The target is an ATP-grasp domain-containing protein.

Target sequence: MNTLLFVTDLYYEAKGRTYYAEDLFLTSRLRESFALTICHPKDIQAFEKKYDLIVLRNAGPVANFKDEYWSFRQRAAKNGYRTYNSFNGKADMNGKEYLLELTKAGYPVIPTVDHMERIDALPKVPSYMCKPKDGADSIGLERVSSNDLPSRLNVWEERSMLVQPFIDFEYEVSFYFIDHEFQYALYAPDKTKRWILSEYVPNLEDLQFANRFIEWNRLDFGIQRVDACRTKQGELLLVELEDLNPYLSLLELTPDIRERFVERLKHSLQKTIQA

Starting minibinder: MKEYIKFLKEIKEYSFMKAAVGKMVVEILKEGEKNGLSDEEIEEKILERLEEYKKFFKELKKLQ

The two are predicted to dock like this:
Amino acid sequence: MNTLLFVTDLYYEAKGRTYYAEDLFLTSRLRESFALTICHPKDIQAFEKKYDLIVLRNAGPVANFKDEYWSFRQRAAKNGYRTYNSFNGKADMNGKEYLLELTKAGYPVIPTVDHMERIDALPKVPSYMCKPKDGADSIGLERVSSNDLPSRLNVWEERSMLVQPFIDFEYEVSFYFIDHEFQYALYAPDKTKRWILSEYVPNLEDLQFANRFIEWNRLDFGIQRVDACRTKQGELLLVELEDLNPYLSLLELTPDIRERFVERLKHSLQKTIQA
Amino acid sequence: MKEYIKFLKEIKEYSFMKAAVGKMVVEILKEGEKNGLSDEEIEEKILERLEEYKKFFKELKKLQ
């Protein structure tokens, strides 16, 4: 039985998400096929040499354990530790700066610029969203009126902030992948209740949209979540690509979809160990 | 302290947590001595982390 180190911030919940409950579920199912040990993100270094695979479900925002994450990532590269997800992704595992590249490359993303001299490239809208480049789960996210934006940007210039137009979307939807294979989608039918989710059945265009980002990212192994918004014009725009340790909403799924996800995850973990 | 001892006794039967808690204590001791922390500061750090494990374990028991 292969050995897993499962990294979790243990008891954590935020924004309608019970991260600890998902980690309890995952560890209960992974213990069926793996010799599993859990540890806190601060304790990884004490264990990291003794496991076939290190699974990062550091299920809080990356900002809580940013130093531990980057330090571990450096040690993993230096010592050849196998990780899940793999660390070759280009998106949220590196912060939010990839949104600038995707904007410049013409991908269907919420247009993103990184400071005041680029604001004129954005659509003219009554308000803008500002977020830190290395934030997660809306941490540091601020909505700023167009009138206030210049003065607010002067305060943030040295803080590495991103600026986007505020999008008054119809709904948010998330597409979940293991490696490069679509698994399920969930959406929030009431945008005032963002954490109340329902099953979403994507059409072909939706899947083509999500697959563009998976193909762009070229992640070797891992769980990915493509977060998008549906505009009033019917267009999907990428909000973010969670390619490190996305929350999965597994306990909201039907039993059949949840069970299939677990089987696919176990298979992907075994492939990662053997790669 | 009594509640942490009760917790530690219960997790002895849970191999996936038992080793992690023991190793965590050792690592906090090592780091605290390296950084010149007092015994009280080290104790506080250990108890804070034990509380996180205890909360997580309490939720595990609800699922059983």

Nothing here has been made or tested; all structures and binding effects are predicted.

Does A20L give the target a stronger partner than the starting design, our reference?

Prediction: No, a weaker one. Binder A20, in helix 2, rests against target I38, and the mutant has no reliable placement. Leucine may be too bulky here.

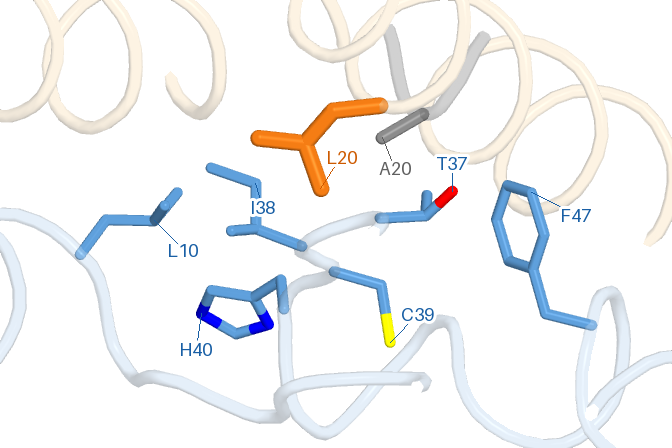
A20L overlaid on the reference pose near target I38 and F47, with the old side chain gray, the new one orange and target residues blue. In every panel, a dashed line is a polar contact in that particular model; the text counts only contacts that most of the models share.

Only mutants that improve binding are worth keeping. Does M24K qualify?

Prediction: It doesn't; binding goes down. Binder M24 lies against target D43. Lysine could in principle pair with that acid, but no dependable pose emerges, suggesting that nonpolar packing matters more.

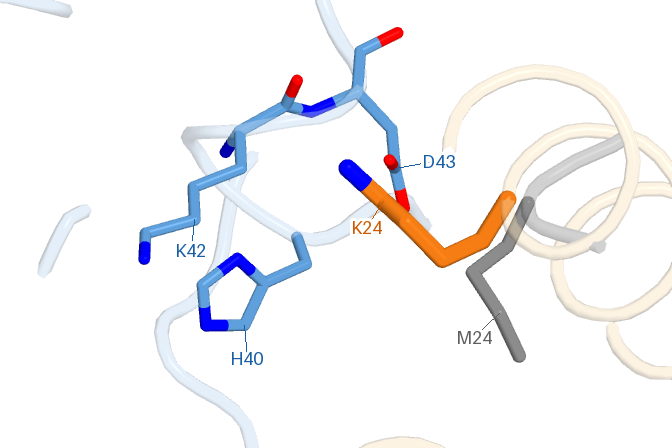
M24K overlaid on the reference pose near target H40, K42 and D43.

Does E27Y make the binder stick better?

Prediction: Yes, it improves binding. In helix 2, glutamate touches only target A46; tyrosine also reaches D43 and hydrogen-bonds to Q45. Binder A20 gains target F47, while binder K23 loses A46 and binder F56 loses Y20. Removing a negative charge near D43 may matter as much as the new contacts. E27Y joins the reference.

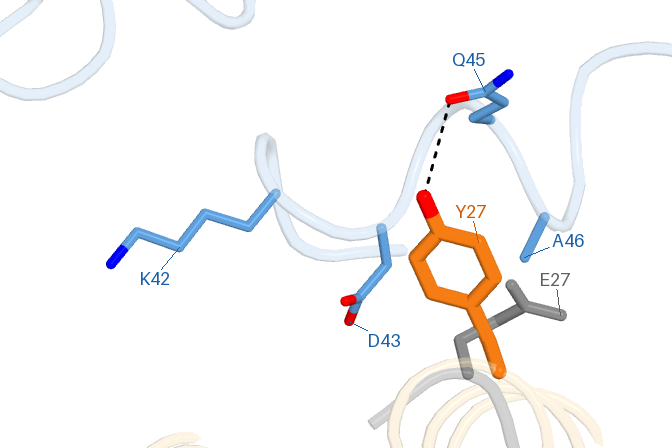
E27Y beside target D43, Q45 and A46.

If we make E59K, do we lose affinity?

Prediction: Yes, affinity falls sharply. Binder E59, in helix 3, lies against target Y11, Y20 and L24. With a longer, oppositely charged side chain, the mutant cannot be placed with confidence.

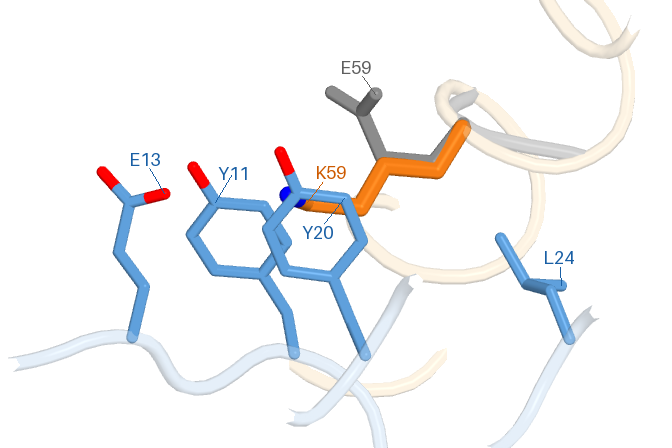
E59K overlaid on the reference pose near target Y11, E13, Y20 and L24.

Judge the E59D mutant: does binding drop?

Prediction: Yes, steeply. Aspartate keeps the charge, yet the pose is again uncertain. Glutamate's extra methylene probably helps it reach the target's tyrosines.

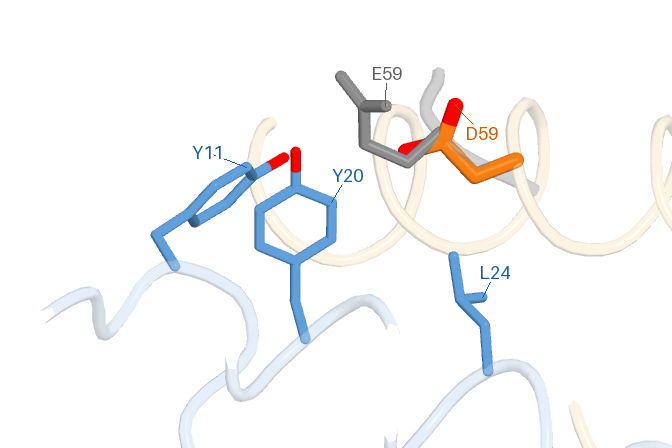
E59D with target Y11, Y20 and L24.

Would Y53N be a step backward?

Prediction: Yes, binding worsens greatly. Binder Y53, in helix 3, leans on target L10. Small, polar asparagine gives no trustworthy pose, plausibly because it cannot cover that hydrophobic surface.

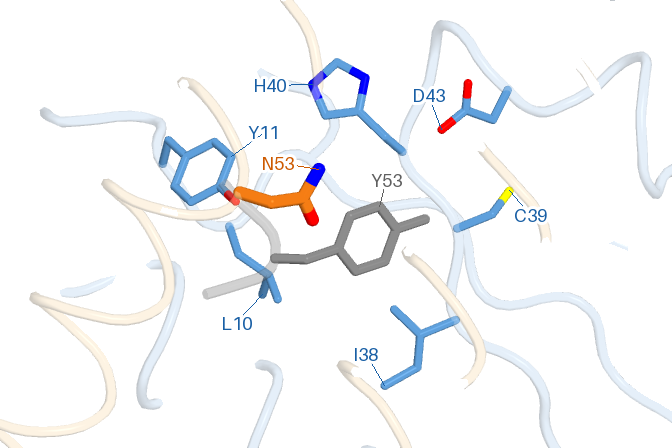
Y53N near target L10, I38 and H40.

Does F16E make a stronger partner than the reference?

Prediction: No, a weaker one. Binder F16, in helix 2, sits against target R31 and I38. Glutamate might pair with the arginine, but the mutant finds no clear position. Losing hydrophobic contact with I38 probably costs more.

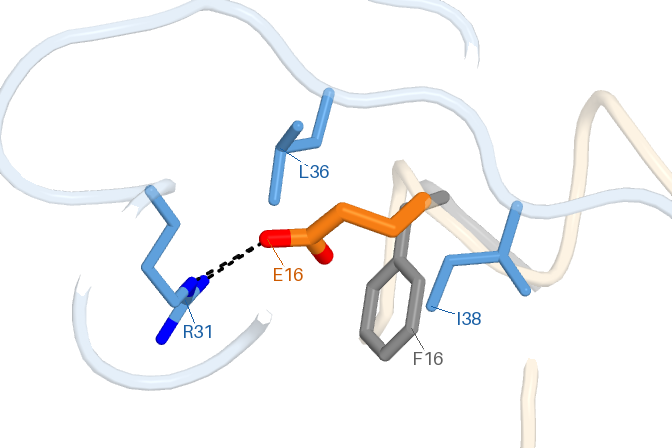
F16E with target R31, L36 and I38.

Does Y53V qualify as an improvement?

Prediction: It doesn't; binding goes far down. Valine is hydrophobic, yet leaves the pose unresolved. Nonpolar character alone seems unable to replace tyrosine's long, flat side chain beside target L10.

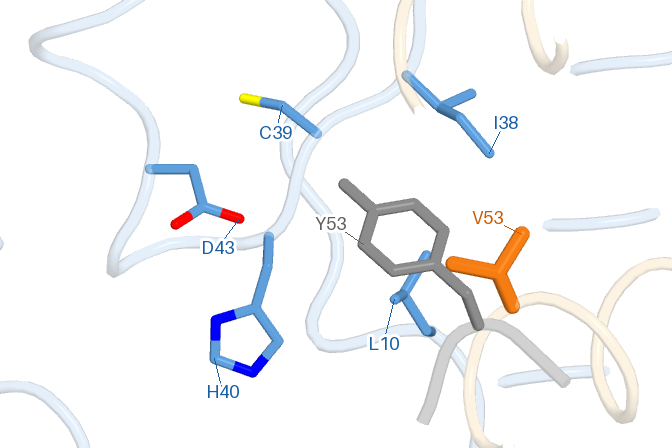
Y53V near target L10, I38 and H40.

Does K23R/Y27F/Y53I help the binder hold on?

Prediction: No, it makes binding much worse. In the reference, binder K23 touches target F47, Y27 hydrogen-bonds to target Q45, and Y53 meets target L10. The mutant, lacking both hydroxyls and one ring, has no convincing pose. Earlier results make Y53I a suspect, but the mutations cannot be separated.

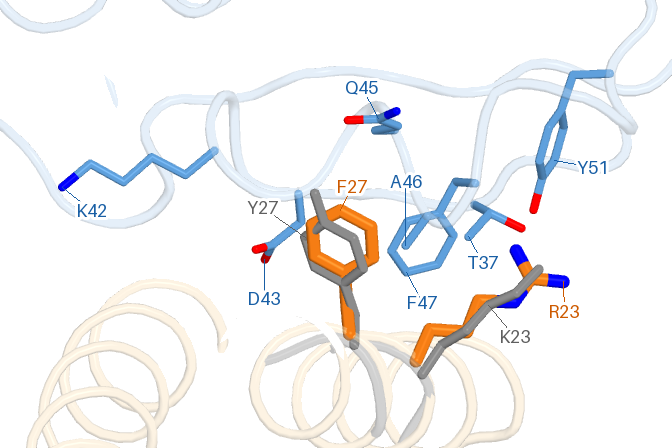
Y27F and K23R overlaid on the reference pose near target Q45, A46 and F47.

Does E52P cost us affinity?

Prediction: No, we gain a great deal. In helix 3, glutamate touches target L10; proline touches both L10 and H40. Binder R49 gains a hydrogen bond to H40, and binder Y53 and M24 reach target C39 and F47, respectively, though A20 loses I38. Proline often disrupts helices, but here its compact, uncharged ring may allow closer seating. E52P is carried forward.

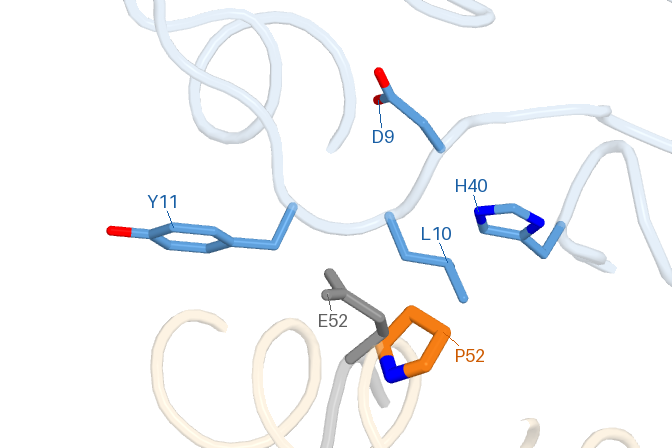
E52P beside target L10 and H40.

Judge M17L: does binding drop?

Prediction: Yes, it drops heavily. Binder M17, in helix 2, only grazes target I38, while leucine presses against it and binder A20 regains it. However, binder F16 loses target L36, Y27 loses Q45, and R49 trades its hydrogen bond to H40 for one to the K42 backbone. The branched side chain may nudge the wider interface out of place.

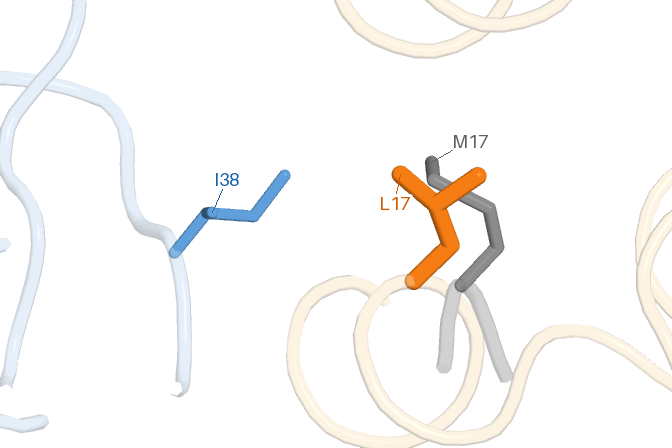
M17L beside target I38.

Would K23R/Y53R/L63E set the binder back?

Prediction: Yes, binding worsens severely. Binder Y53 now contacts target L10 and C39 and hydrogen-bonds to D43 and the H40 backbone. Binder K23 touches target F47, and L63 touches target L24. The mutant has no dependable pose. Putting charges against either leucine could be responsible, but no mutation is isolated.

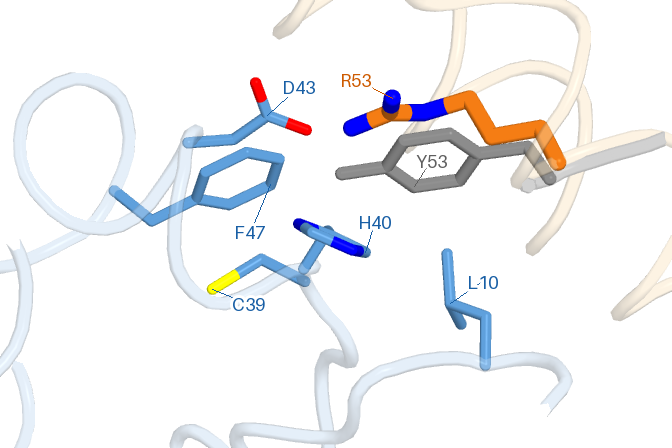
Y53R overlaid on the reference pose near target L10, C39, H40 and D43.

Does S15P/A19T/K23G give the target a stronger partner?

Prediction: Yes, a stronger one. In helix 2, position 15 makes no lasting contact before or after. Binder T19 brushes target T37 and F47, where alanine had no steady contact. G23 only skims target A46 and F47, whereas lysine lay against F47. Binder A20 regains target I38, so the helix may settle closer, though no single mutation can be credited. All three enter the reference.

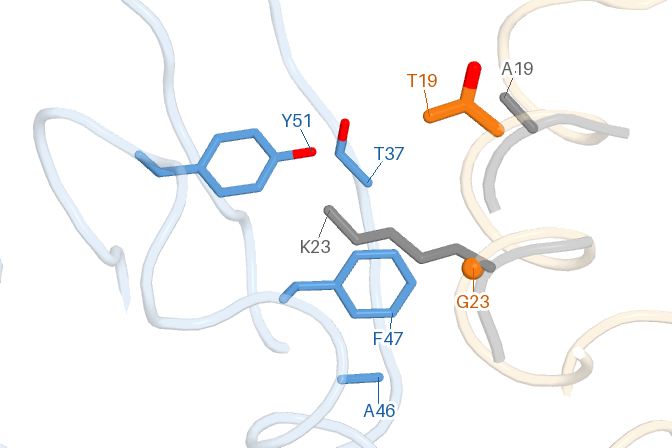
K23G and A19T near target T37, A46 and F47.

On this updated reference, does E59K qualify as an improvement?

Prediction: It doesn't; binding goes far down. Lysine forms a salt bridge with target E13 and keeps Y20, but loses Y11, which binder P52 now touches. The new ion pair apparently cannot replace glutamate's fit against both tyrosines.

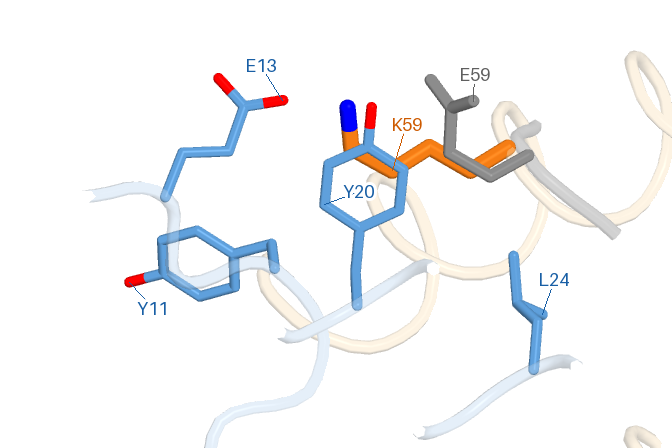
E59K with target Y11, E13 and Y20.

Does V26E make the binder stick better?

Prediction: No, binding stays roughly where it was. Neither side chain at this helix 2 position steadily touches the target, which likely explains the tolerance. The reference keeps V26.

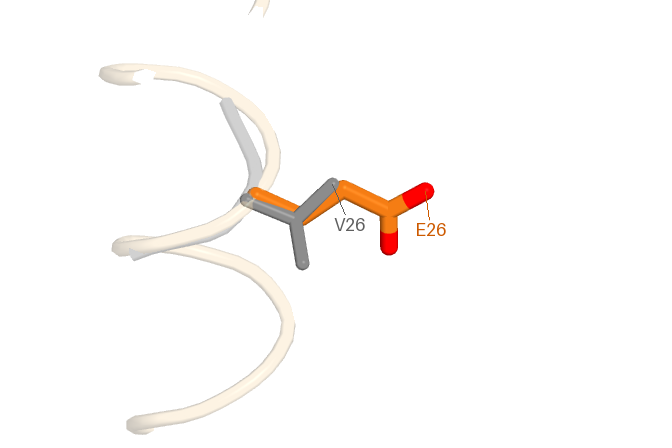
V26E, with no target residue close enough to draw.

If we make K6E, do we lose affinity?

Prediction: No, affinity is kept. This helix 1 position makes no lasting target contact with either charge. With nothing gained, K6 stays.

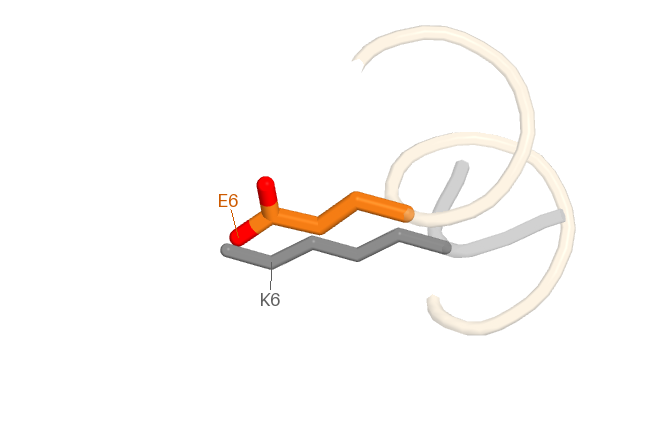
K6E, with no target residue nearby.

Judge Y27K: does binding drop?

Prediction: No, it holds steady. Lysine gives up tyrosine's contacts with target Q45 and A46; binder A20 also loses I38, and Y53 loses packing against D43. Possibly in compensation, binder F16 gains a backbone hydrogen bond with target I38, and T19 settles against T37 and F47. The ring seems dispensable in this background, but the reference keeps Y27.

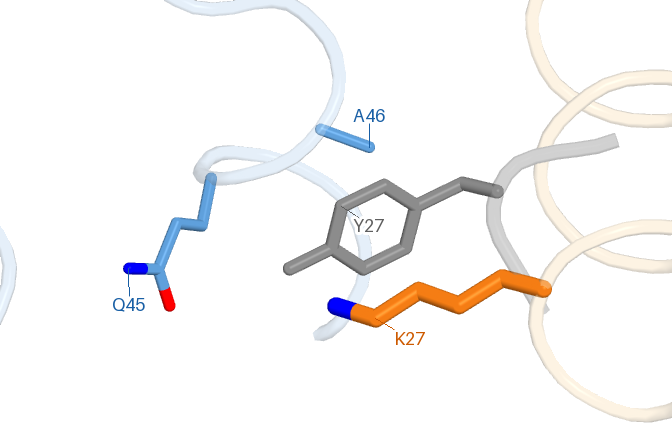
Y27K near target Q45 and A46.

Would F16L be a step backward?

Prediction: No, more like standing still. Leucine touches target R31, L36 and I38, just as phenylalanine does. Together with F16E, this suggests that hydrophobic bulk matters more than aromaticity. F16 stays.

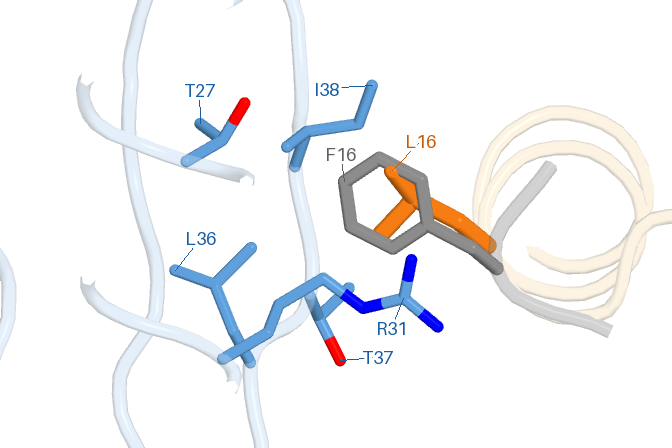
F16L with target R31, L36 and I38.

The best design carries S15P/A19T/K23G/E27Y/E52P and is predicted to bind far better than the start, with a confidently modelled interface.

Final sequence: MKEYIKFLKEIKEYPFMKTAVGGMVVYILKEGEKNGLSDEEIEEKILERLEPYKKFFKELKKLQ

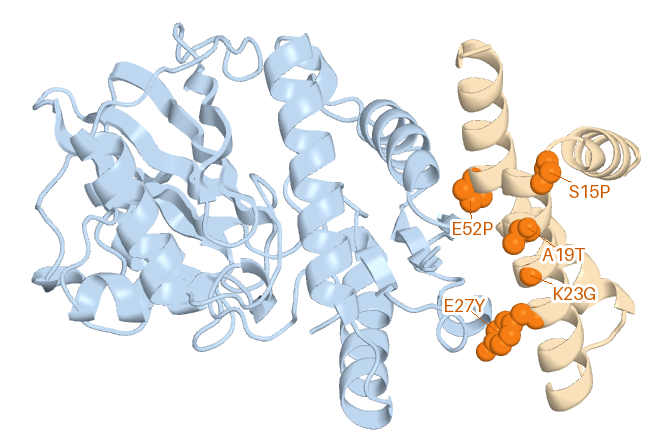
The final complex, with the target pale blue, the binder pale orange and the mutated side chains as orange spheres.

For this target, the predictions favor hydrophobic packing from helices 2 and 3, supported by polar contacts around target H40 and D43. In binder helix 2, they favor phenylalanine or leucine at 16 and small alanine at 20 against target I38, and methionine at 17 and 24. At 27, tyrosine and lysine do about equally well, and tyrosine beats glutamate. P15, T19 and G23 are supported only as a set.

In binder helix 3, they favor proline at 52 and tyrosine at 53 against target L10 and H40, and glutamate at 59 against target Y11 and Y20. Binder R49 forms a salt bridge with target D43, and F56 and L60 cover target L24, though none is varied here.

The predictions argue against leucine at 17 or 20, glutamate at 16, lysine at 24, smaller residues at 53, and aspartate or lysine at 59. A charge that could pair with the target appears to be a poor trade for established packing.